# Designing a minibinder for a polymerase beta nucleotidyltransferase domain

The target is a polymerase beta nucleotidyltransferase domain-containing protein from Saganbacteria.

Target sequence: MADNLKEKLVNYFSSQTKVKMAFLYGSYARKTPLFDSDVDIAIYLENGFTKKELNSIWDELISLLKKDVELLVLNDAKEAIAWSAIRGIPLIIRDRNLYTKYMLSVSSAAMDLNNDLEDIWAMKRRLANAQ

Starting minibinder: SPIVKKLIKYFADHFYNFKKASEFQEEPLTENEVKVLVDKIKEIIDVAEIMKESDEMQKLLDELLEAIKKRDVEEASKLIEKLLSQ

Predicted starting complex, target first:
């Protein structure tokens, strides 16, 4: 059942040439959906993508899956949700370099890690000065 | 050390993302992906030295660096799981 959902989505996105990358995330990717869970799908669109084209994809996904779909547009998503989404199941990746660049851009917004590194470098300076 | 484990977890997230993409496309890790991972491991090695992590931890990190350079995804996965269980 879960493999059927993934296969349907991979086949769908294979023909969507303006979608640069797409991911299944959320409860369906974790295999913990409730009976009324939305299918969480993230997409990254090529430049010049129109709102009409986006709405067409959304409608087609709902029709394909016969379920509610939450569609996240990675091009302008907040970094925290984008980071969660791209750790999901890949549905299409047309450009591995774009994928890597995008991943680094959203992961670099991890504020907790930056504070921890500042503490370590402060400790290193104190140890160097004490010697 | 909590900070070293946190850095290993962030490294693991990037590694598993690249591994999933590699498996999805049936292609090896790209040169750019290896470079990103090597840079992250080198940072962890530096921090582990500052934090005076055990010799065993530092040896596992060195082995992980070499596994990534060789694109040995299965060995890298094994080493990550050992590091996270420490």
């Amino acid at each position: 059942m879960a493999d059927n959902l993934k296969e349907k989505l991979v086949n769908y996105f294979s023909s969507q040439t303006k979608v640069k990358m797409a991911f299944l995330y959320g409860s369906y990717a974790r295999k913990t959906p409730l009976f009324d869970s939305d299918v969480d799908i993230a997409i990254y669109l090529e430049n010049g993508f129109t709102k009409k084209e986006l709405n067409s994809i959304w409608d087609e996904l709902i029709s394909l899956l016969k379920k509610d779909v939450e569609l996240l547009v990675l091009n302008d998503a907040k970094e925290a949700i984008a980071w969660s989404a791209i750790r999901g199941i890949p549905l299409i990746i047309r450009d591995r370099n774009l994928y890597t660049k995008y991943m680094l851009s959203v992961s670099s917004a991890a504020m907790d890690l930056n504070n921890d590194l500042e503490d370590i470098w402060a400790m290193k300076r104190r140890l160097a000065n004490a010697q | 050390s909590p900070i070293v484990k946190k850095l290993i977890k962030y490294f693991a997230d990037h590694f598993y993302n690249f591994k999933k993409a590699s498996e999805f496309q049936e292609e090896p890790l790209t040169e750019n992906e290896v470079k990103v991972l090597v840079d992250k491991i080198k940072e962890i090695i530096d921090v582990a030295e500052i934090m005076k992590e055990s010799d065993e931890m530092q040896k596992l990190l060195d082995e992980l660096l070499e596994a990534i350079k060789k694109r040995d995804v299965e060995e890298a996965s094994k080493l990550i799981e050992k590091l996270l269980s420490q």

Every structure and outcome here is a computed view of the interface, and none comes from an experiment.

Round 1. F18L, in the binder's first helix, makes no predicted difference. Phenylalanine lies against target Y99, T100 and M103, while the smaller leucine reaches only Y99 and M103. The aromatic ring appears dispensable, but the starting sequence remains the working design.

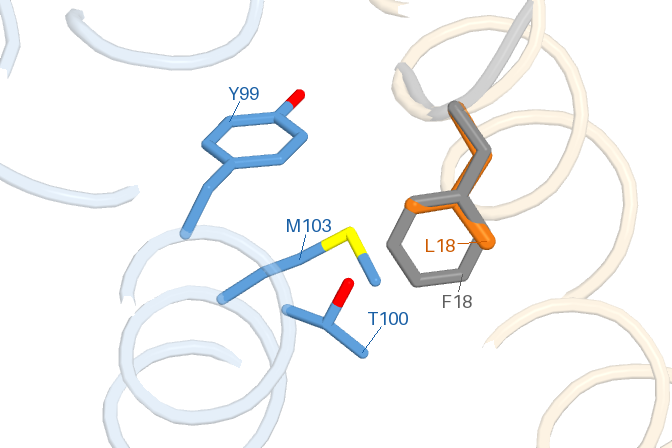
F18L beside target Y99, T100 and M103, with the old side chain gray, the new one orange and target residues blue. The close-ups each come from a single predicted structure, whose polar contacts are dashed; a bond that most other predictions lack is treated as absent in the text.

Round 2. K6R+D13L is expected to hurt. In the first helix, binder K6 forms a salt bridge with target D116, and D13 forms one with target R87. Arginine finds no steady partner, leucine keeps only the packing against target W83, and binder H14 slips off target M103. Losing the charge pairs may be the cost, though either change could be responsible. Both are dropped.

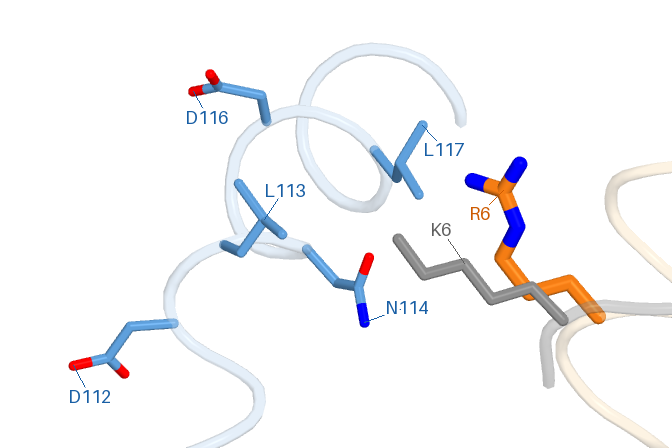
K6R near target D112, L113 and D116.

Round 3. F18L+Q25N gives a predicted gain and becomes the working design. Binder L18 now covers target Y99, T100 and M103, as phenylalanine did. At the end of the first helix, the shorter N25 keeps glutamine's hydrogen bond to the target's I93 backbone but leaves R96. These contacts do not explain the gain, and without a test of Q25N alone, it belongs to the pair.

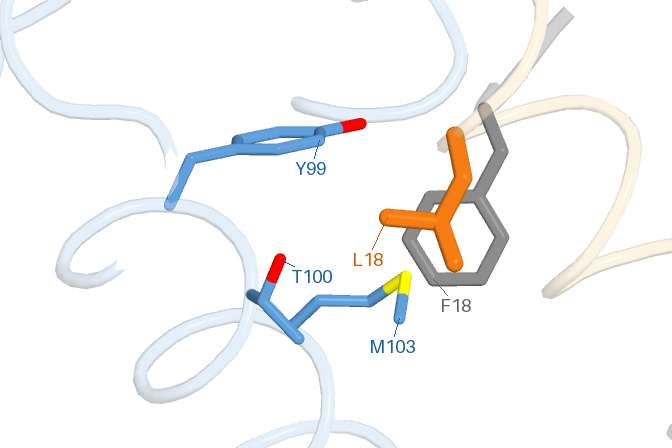
F18L with target Y99, T100 and M103.

Round 4. H14I+N25Q leaves the prediction about level and is set aside. Isoleucine trades histidine's hydrogen bond to target S107 for packing on L104, while keeping W83 and M103. Glutamine regains target R96, but binder A21 loses it. Each change may be neutral, or they may cancel.

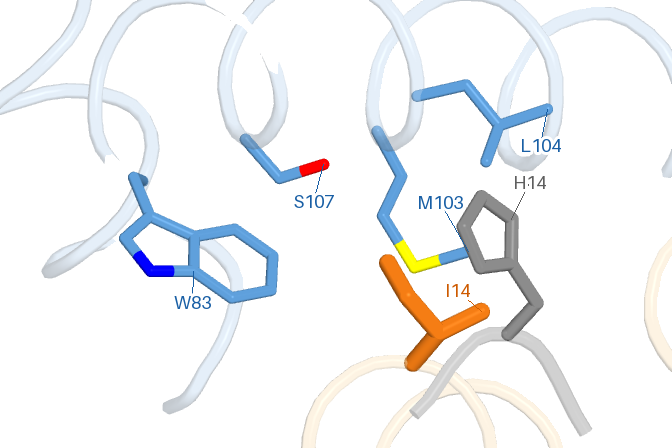
H14I among target W83, M103, L104 and S107.

Round 5. F24L is expected to help, and it joins the working design. Late in the first helix, phenylalanine rests on the target strand at P90, L91 and I92. Leucine keeps these and adds I93, perhaps because a compact, branched side chain settles closer than a flat ring. Farther away, binder K6 gains packing on target L113, and D13 on target R87.

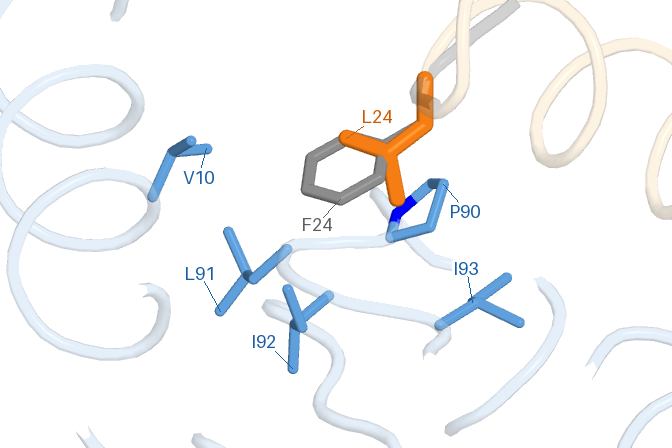
F24L against target P90, L91, I92 and I93.

Round 6. E43Q, in the second helix, has no clear predicted effect and is not kept. Removing the charge breaks a salt bridge to target K124, and glutamine makes no lasting contact in its place. That pairing seems to contribute little.

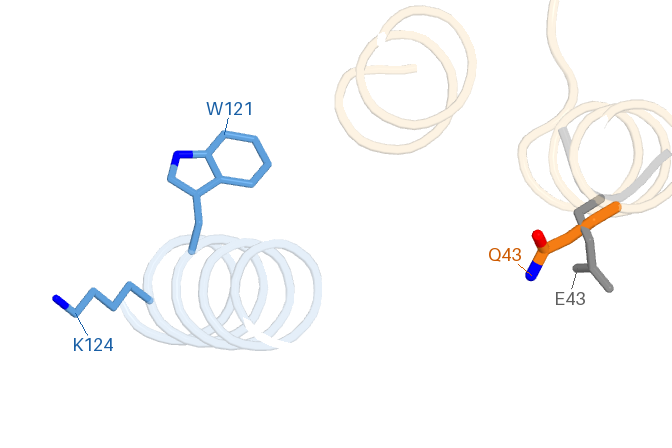
E43Q near target W121 and K124.

Round 7. K6R comes out about even in the prediction, so lysine stays. This time arginine keeps the salt bridge to target D116, packing there instead of on L113. This casts suspicion on D13L in round 2, although the working design has changed since then.

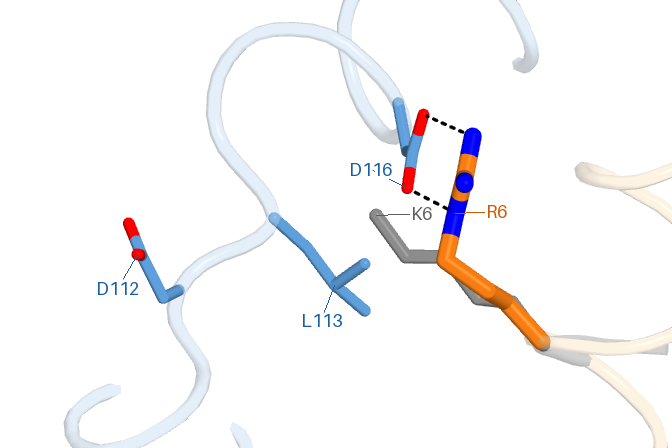
K6R with target D112, L113 and D116.

Round 8. A21G brings a large predicted loss and is discarded. Alanine's methyl group, on the first helix, nestles against target R96 and Y99. With glycine, the model cannot place the binder confidently. Removing the methyl plausibly leaves a gap, and glycine may also loosen the helix.

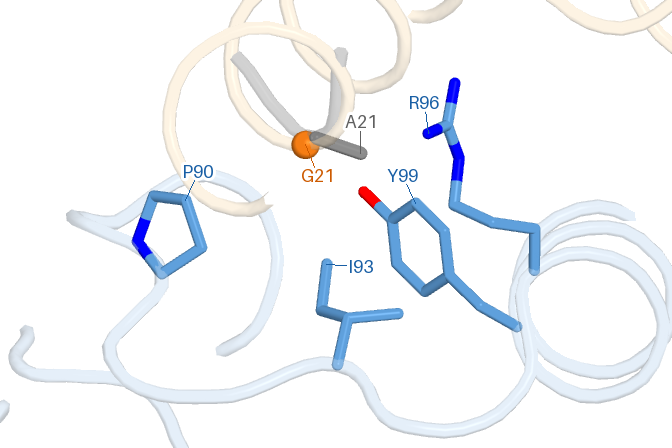
A21G overlaid on the earlier design's pose, with target P90, I93, R96 and Y99.

Round 9. A21S is expected to hurt badly, so alanine stays. Again no reliable binding arrangement emerges. Serine is close to alanine in size, which suggests that its polar hydroxyl is poorly suited to the snug spot against target R96 and Y99.

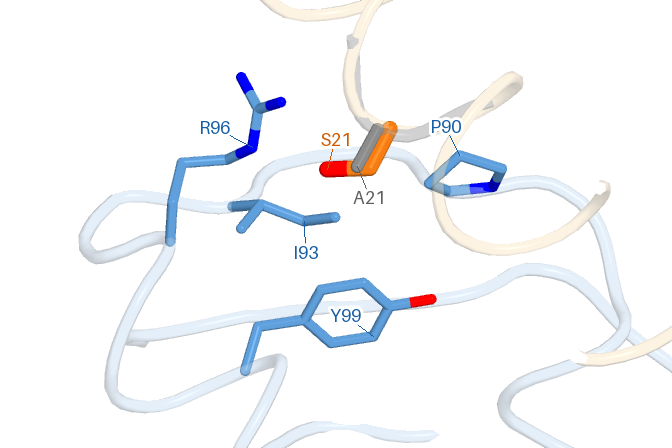
A21S superimposed on the earlier design's pose, beside target R96 and Y99.

Round 10. N17L, midway along the first helix, yields neither a predicted gain nor a loss and is left out. Leucine keeps asparagine's contacts with target R87 and M103 and the backbone hydrogen bond to Y99, adding W83 and I86. Binder K6, Y10 and H14 also pick up contacts, but K6 leaves target L113 and D13 loses its packing and salt bridge with target R87. The new contacts may merely offset the old.

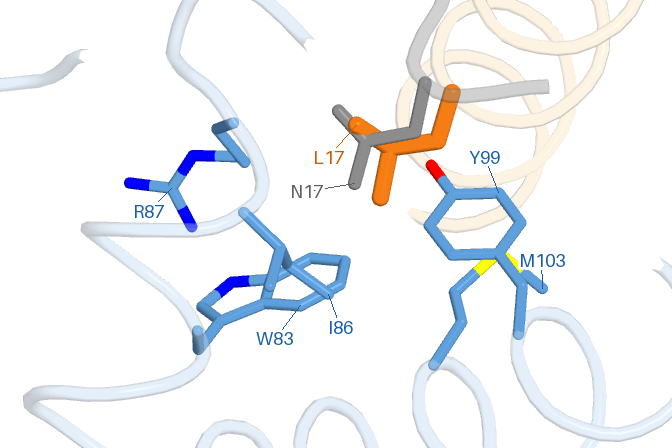
N17L among target W83, I86, R87, Y99 and M103.

Round 11. K6F+E43D is predicted to be roughly neutral, and neither change is adopted. Phenylalanine gives up lysine's hold on target L113 and its salt bridge to D116, lying against M111 and D116 instead. The shorter D43 loses target K124, while binder Y10 gains a hydrogen bond to the target's S107 backbone. Neither salt bridge looks essential.

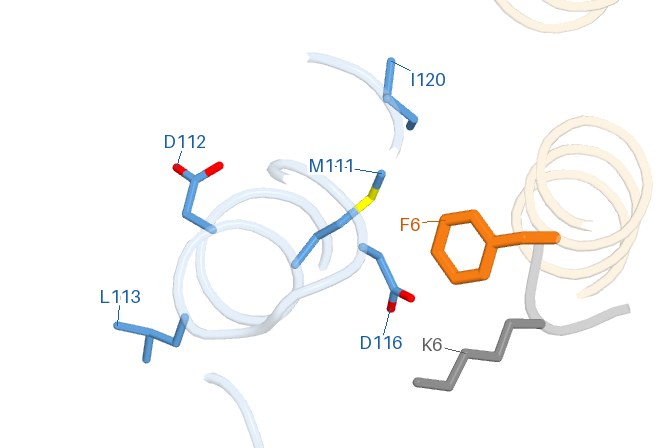
K6F near target M111, L113 and D116.

Round 12. A21V barely moves the prediction, and the working design stands. Valine keeps target R96 and Y99 and reaches P90 and I93, but binder L24 loses I93 and N17 loses its backbone hydrogen bond to Y99. Alongside glycine and serine, this suggests a need for a small nonpolar side chain, with extra bulk nudging the neighbors aside.

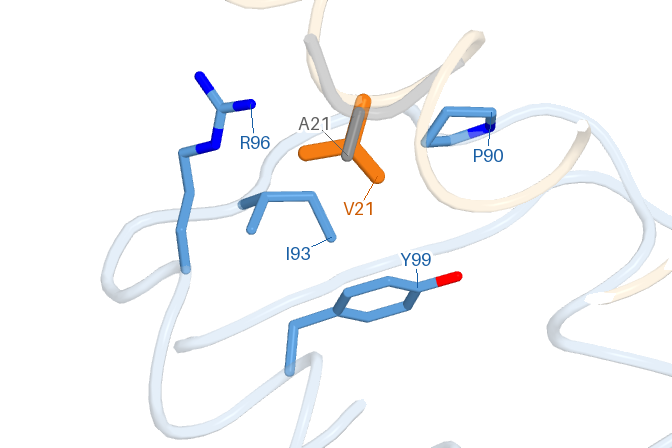
A21V with target P90, I93, R96 and Y99.

Round 13. For H14Q the predicted loss is large, and the change is dropped. Glutamine preserves the hydrogen bond to target S107 and the contact with M103 but loses W83. Elsewhere, binder L18 gains target T100 and K6 loses target L113. Since the design with isoleucine held level without that hydrogen bond, covering the tryptophan probably matters more.

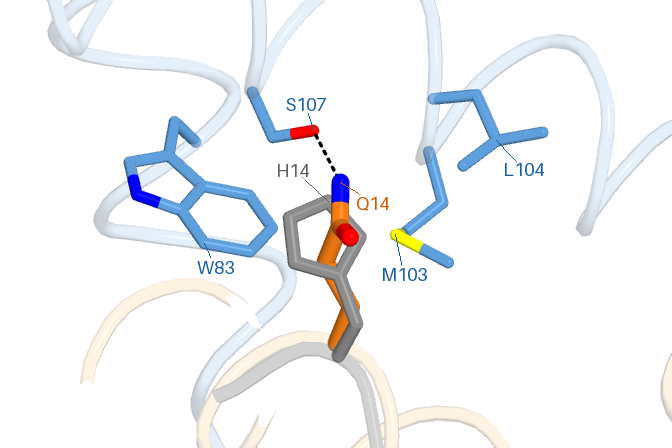
H14Q beside target W83, M103, L104 and S107.

Round 14. A21S+L29Y is expected to hurt severely and is not carried forward. Binder L29, in the loop after the first helix, only grazes target R96, and the variant has no dependable pose. A21S alone had the same result, so all this shows of tyrosine is that it offers no rescue.

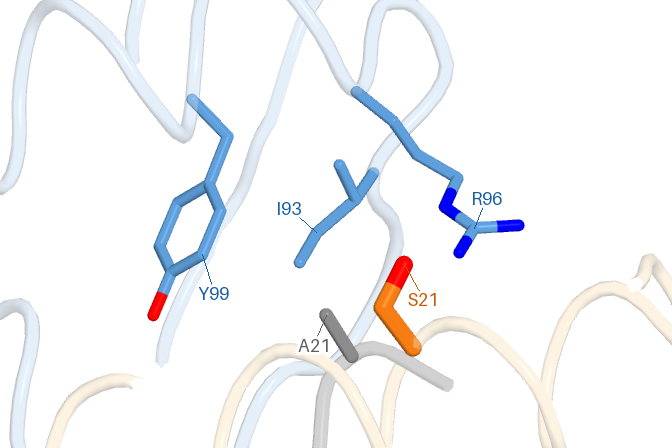
A21S near target I93, R96 and Y99.

Round 15. L24M produces a large predicted loss, so leucine remains. Methionine holds target P90 and L91 but lets go of I92 and I93. Although also hydrophobic, its flexible, unbranched chain may fit this strand less snugly.

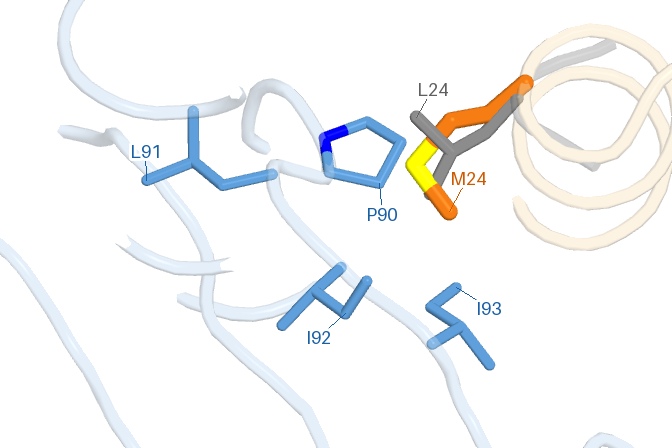
L24M along target P90, L91, I92 and I93.

Round 16. S22E, late in the first helix, is expected to hurt and is discarded. Like serine, glutamate only brushes target R96, forming no salt bridge despite the opposite charge. Binder T30 loses its packing on R96, but the contacts offer no firm explanation.

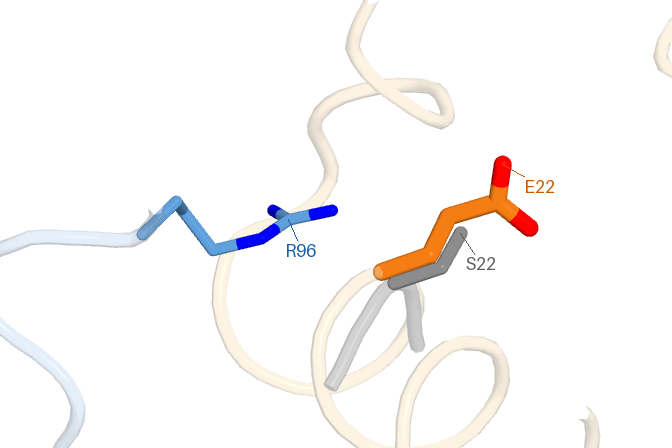
S22E near target R96.

Round 17. L29V leaves the predicted interface about as good as before and is not kept. Both side chains sit at the fringe of target R96. Binder T30 again loses R96, this time without penalty, so that contact is unlikely to explain round 16 by itself.

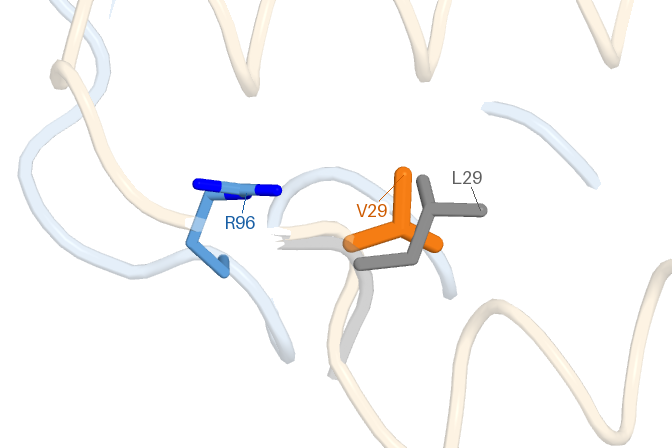
L29V near target R96.

Round 18. I3R+L24M results in a predicted loss, and both changes are dropped. Near the binder's N-terminus, arginine exchanges isoleucine's packing on target D116 and I120 for a salt bridge to D119. Binder D46 gains target K124, and T30 loses R96. Methionine here keeps all of leucine's strand contacts, so contacts alone do not account for its record. It was costly by itself, which leaves the effect of I3R uncertain.

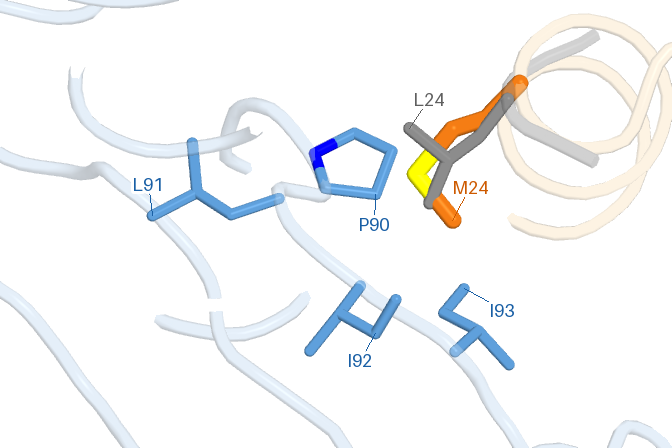
L24M with target P90, L91, I92 and I93.

Round 19. H14L earns a predicted gain and enters the working design. Leucine gives up the hydrogen bond to target S107, keeps W83 and M103, and adds L104. Binder Y10 now packs on W83, and K6 hydrogen bonds to the target's M111 backbone. A nonpolar side chain seems to suit this hydrophobic patch. Isoleucine reached the same residues without a gain, perhaps because it suits a helix less well, or because N25Q accompanied it.

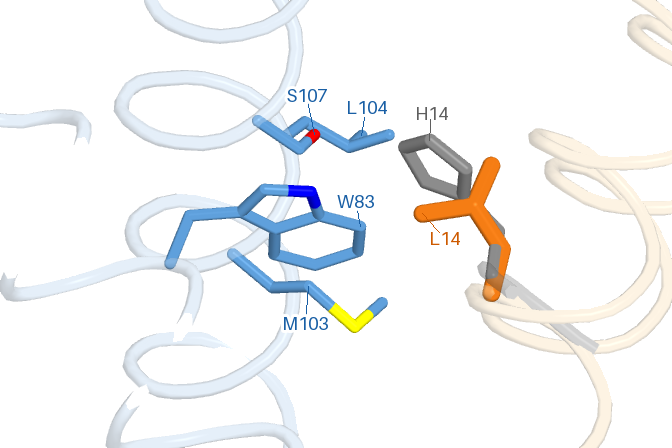
H14L among target W83, M103, L104 and S107.

The best design overall carries H14L+F18L+F24L+Q25N. It is predicted to be far better than the start, with a confidently modelled interface.

Final sequence: SPIVKKLIKYFADLFYNLKKASELNEEPLTENEVKVLVDKIKEIIDVAEIMKESDEMQKLLDELLEAIKKRDVEEASKLIEKLLSQ

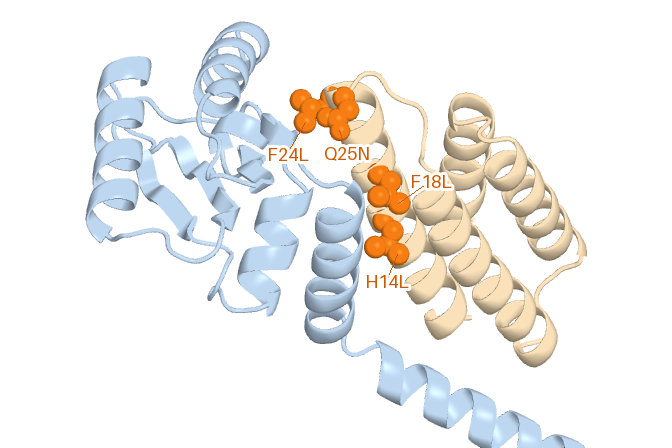
The final complex, with the target pale blue, the binder pale orange and side chains that differ from the start as orange spheres.

The predictions favor an interface carried by one face of the binder's first helix, with positions 14, 21 and 24 especially sensitive. They favor leucine at 14 against target W83, M103 and L104, and leucine at 24 along the target strand from P90 to I93. Position 21 calls for a small nonpolar side chain against target R96 and Y99, with alanine sufficient and valine tolerated. Leucine at 18 and asparagine at 25 are favored as a pair.

Around this core, binder D13 pairs with target R87, and E27 and E33 with target R96, while I3, V47 and I50 cover target I120. These are reasonable to retain, though none was changed alone. Binder positions 6, 17 and 43 accept some variation, and their extra or missing contacts make little predicted difference. The predictions argue against glutamine at 14, glycine or serine at 21, glutamate at 22, methionine at 24, and the combination K6R+D13L.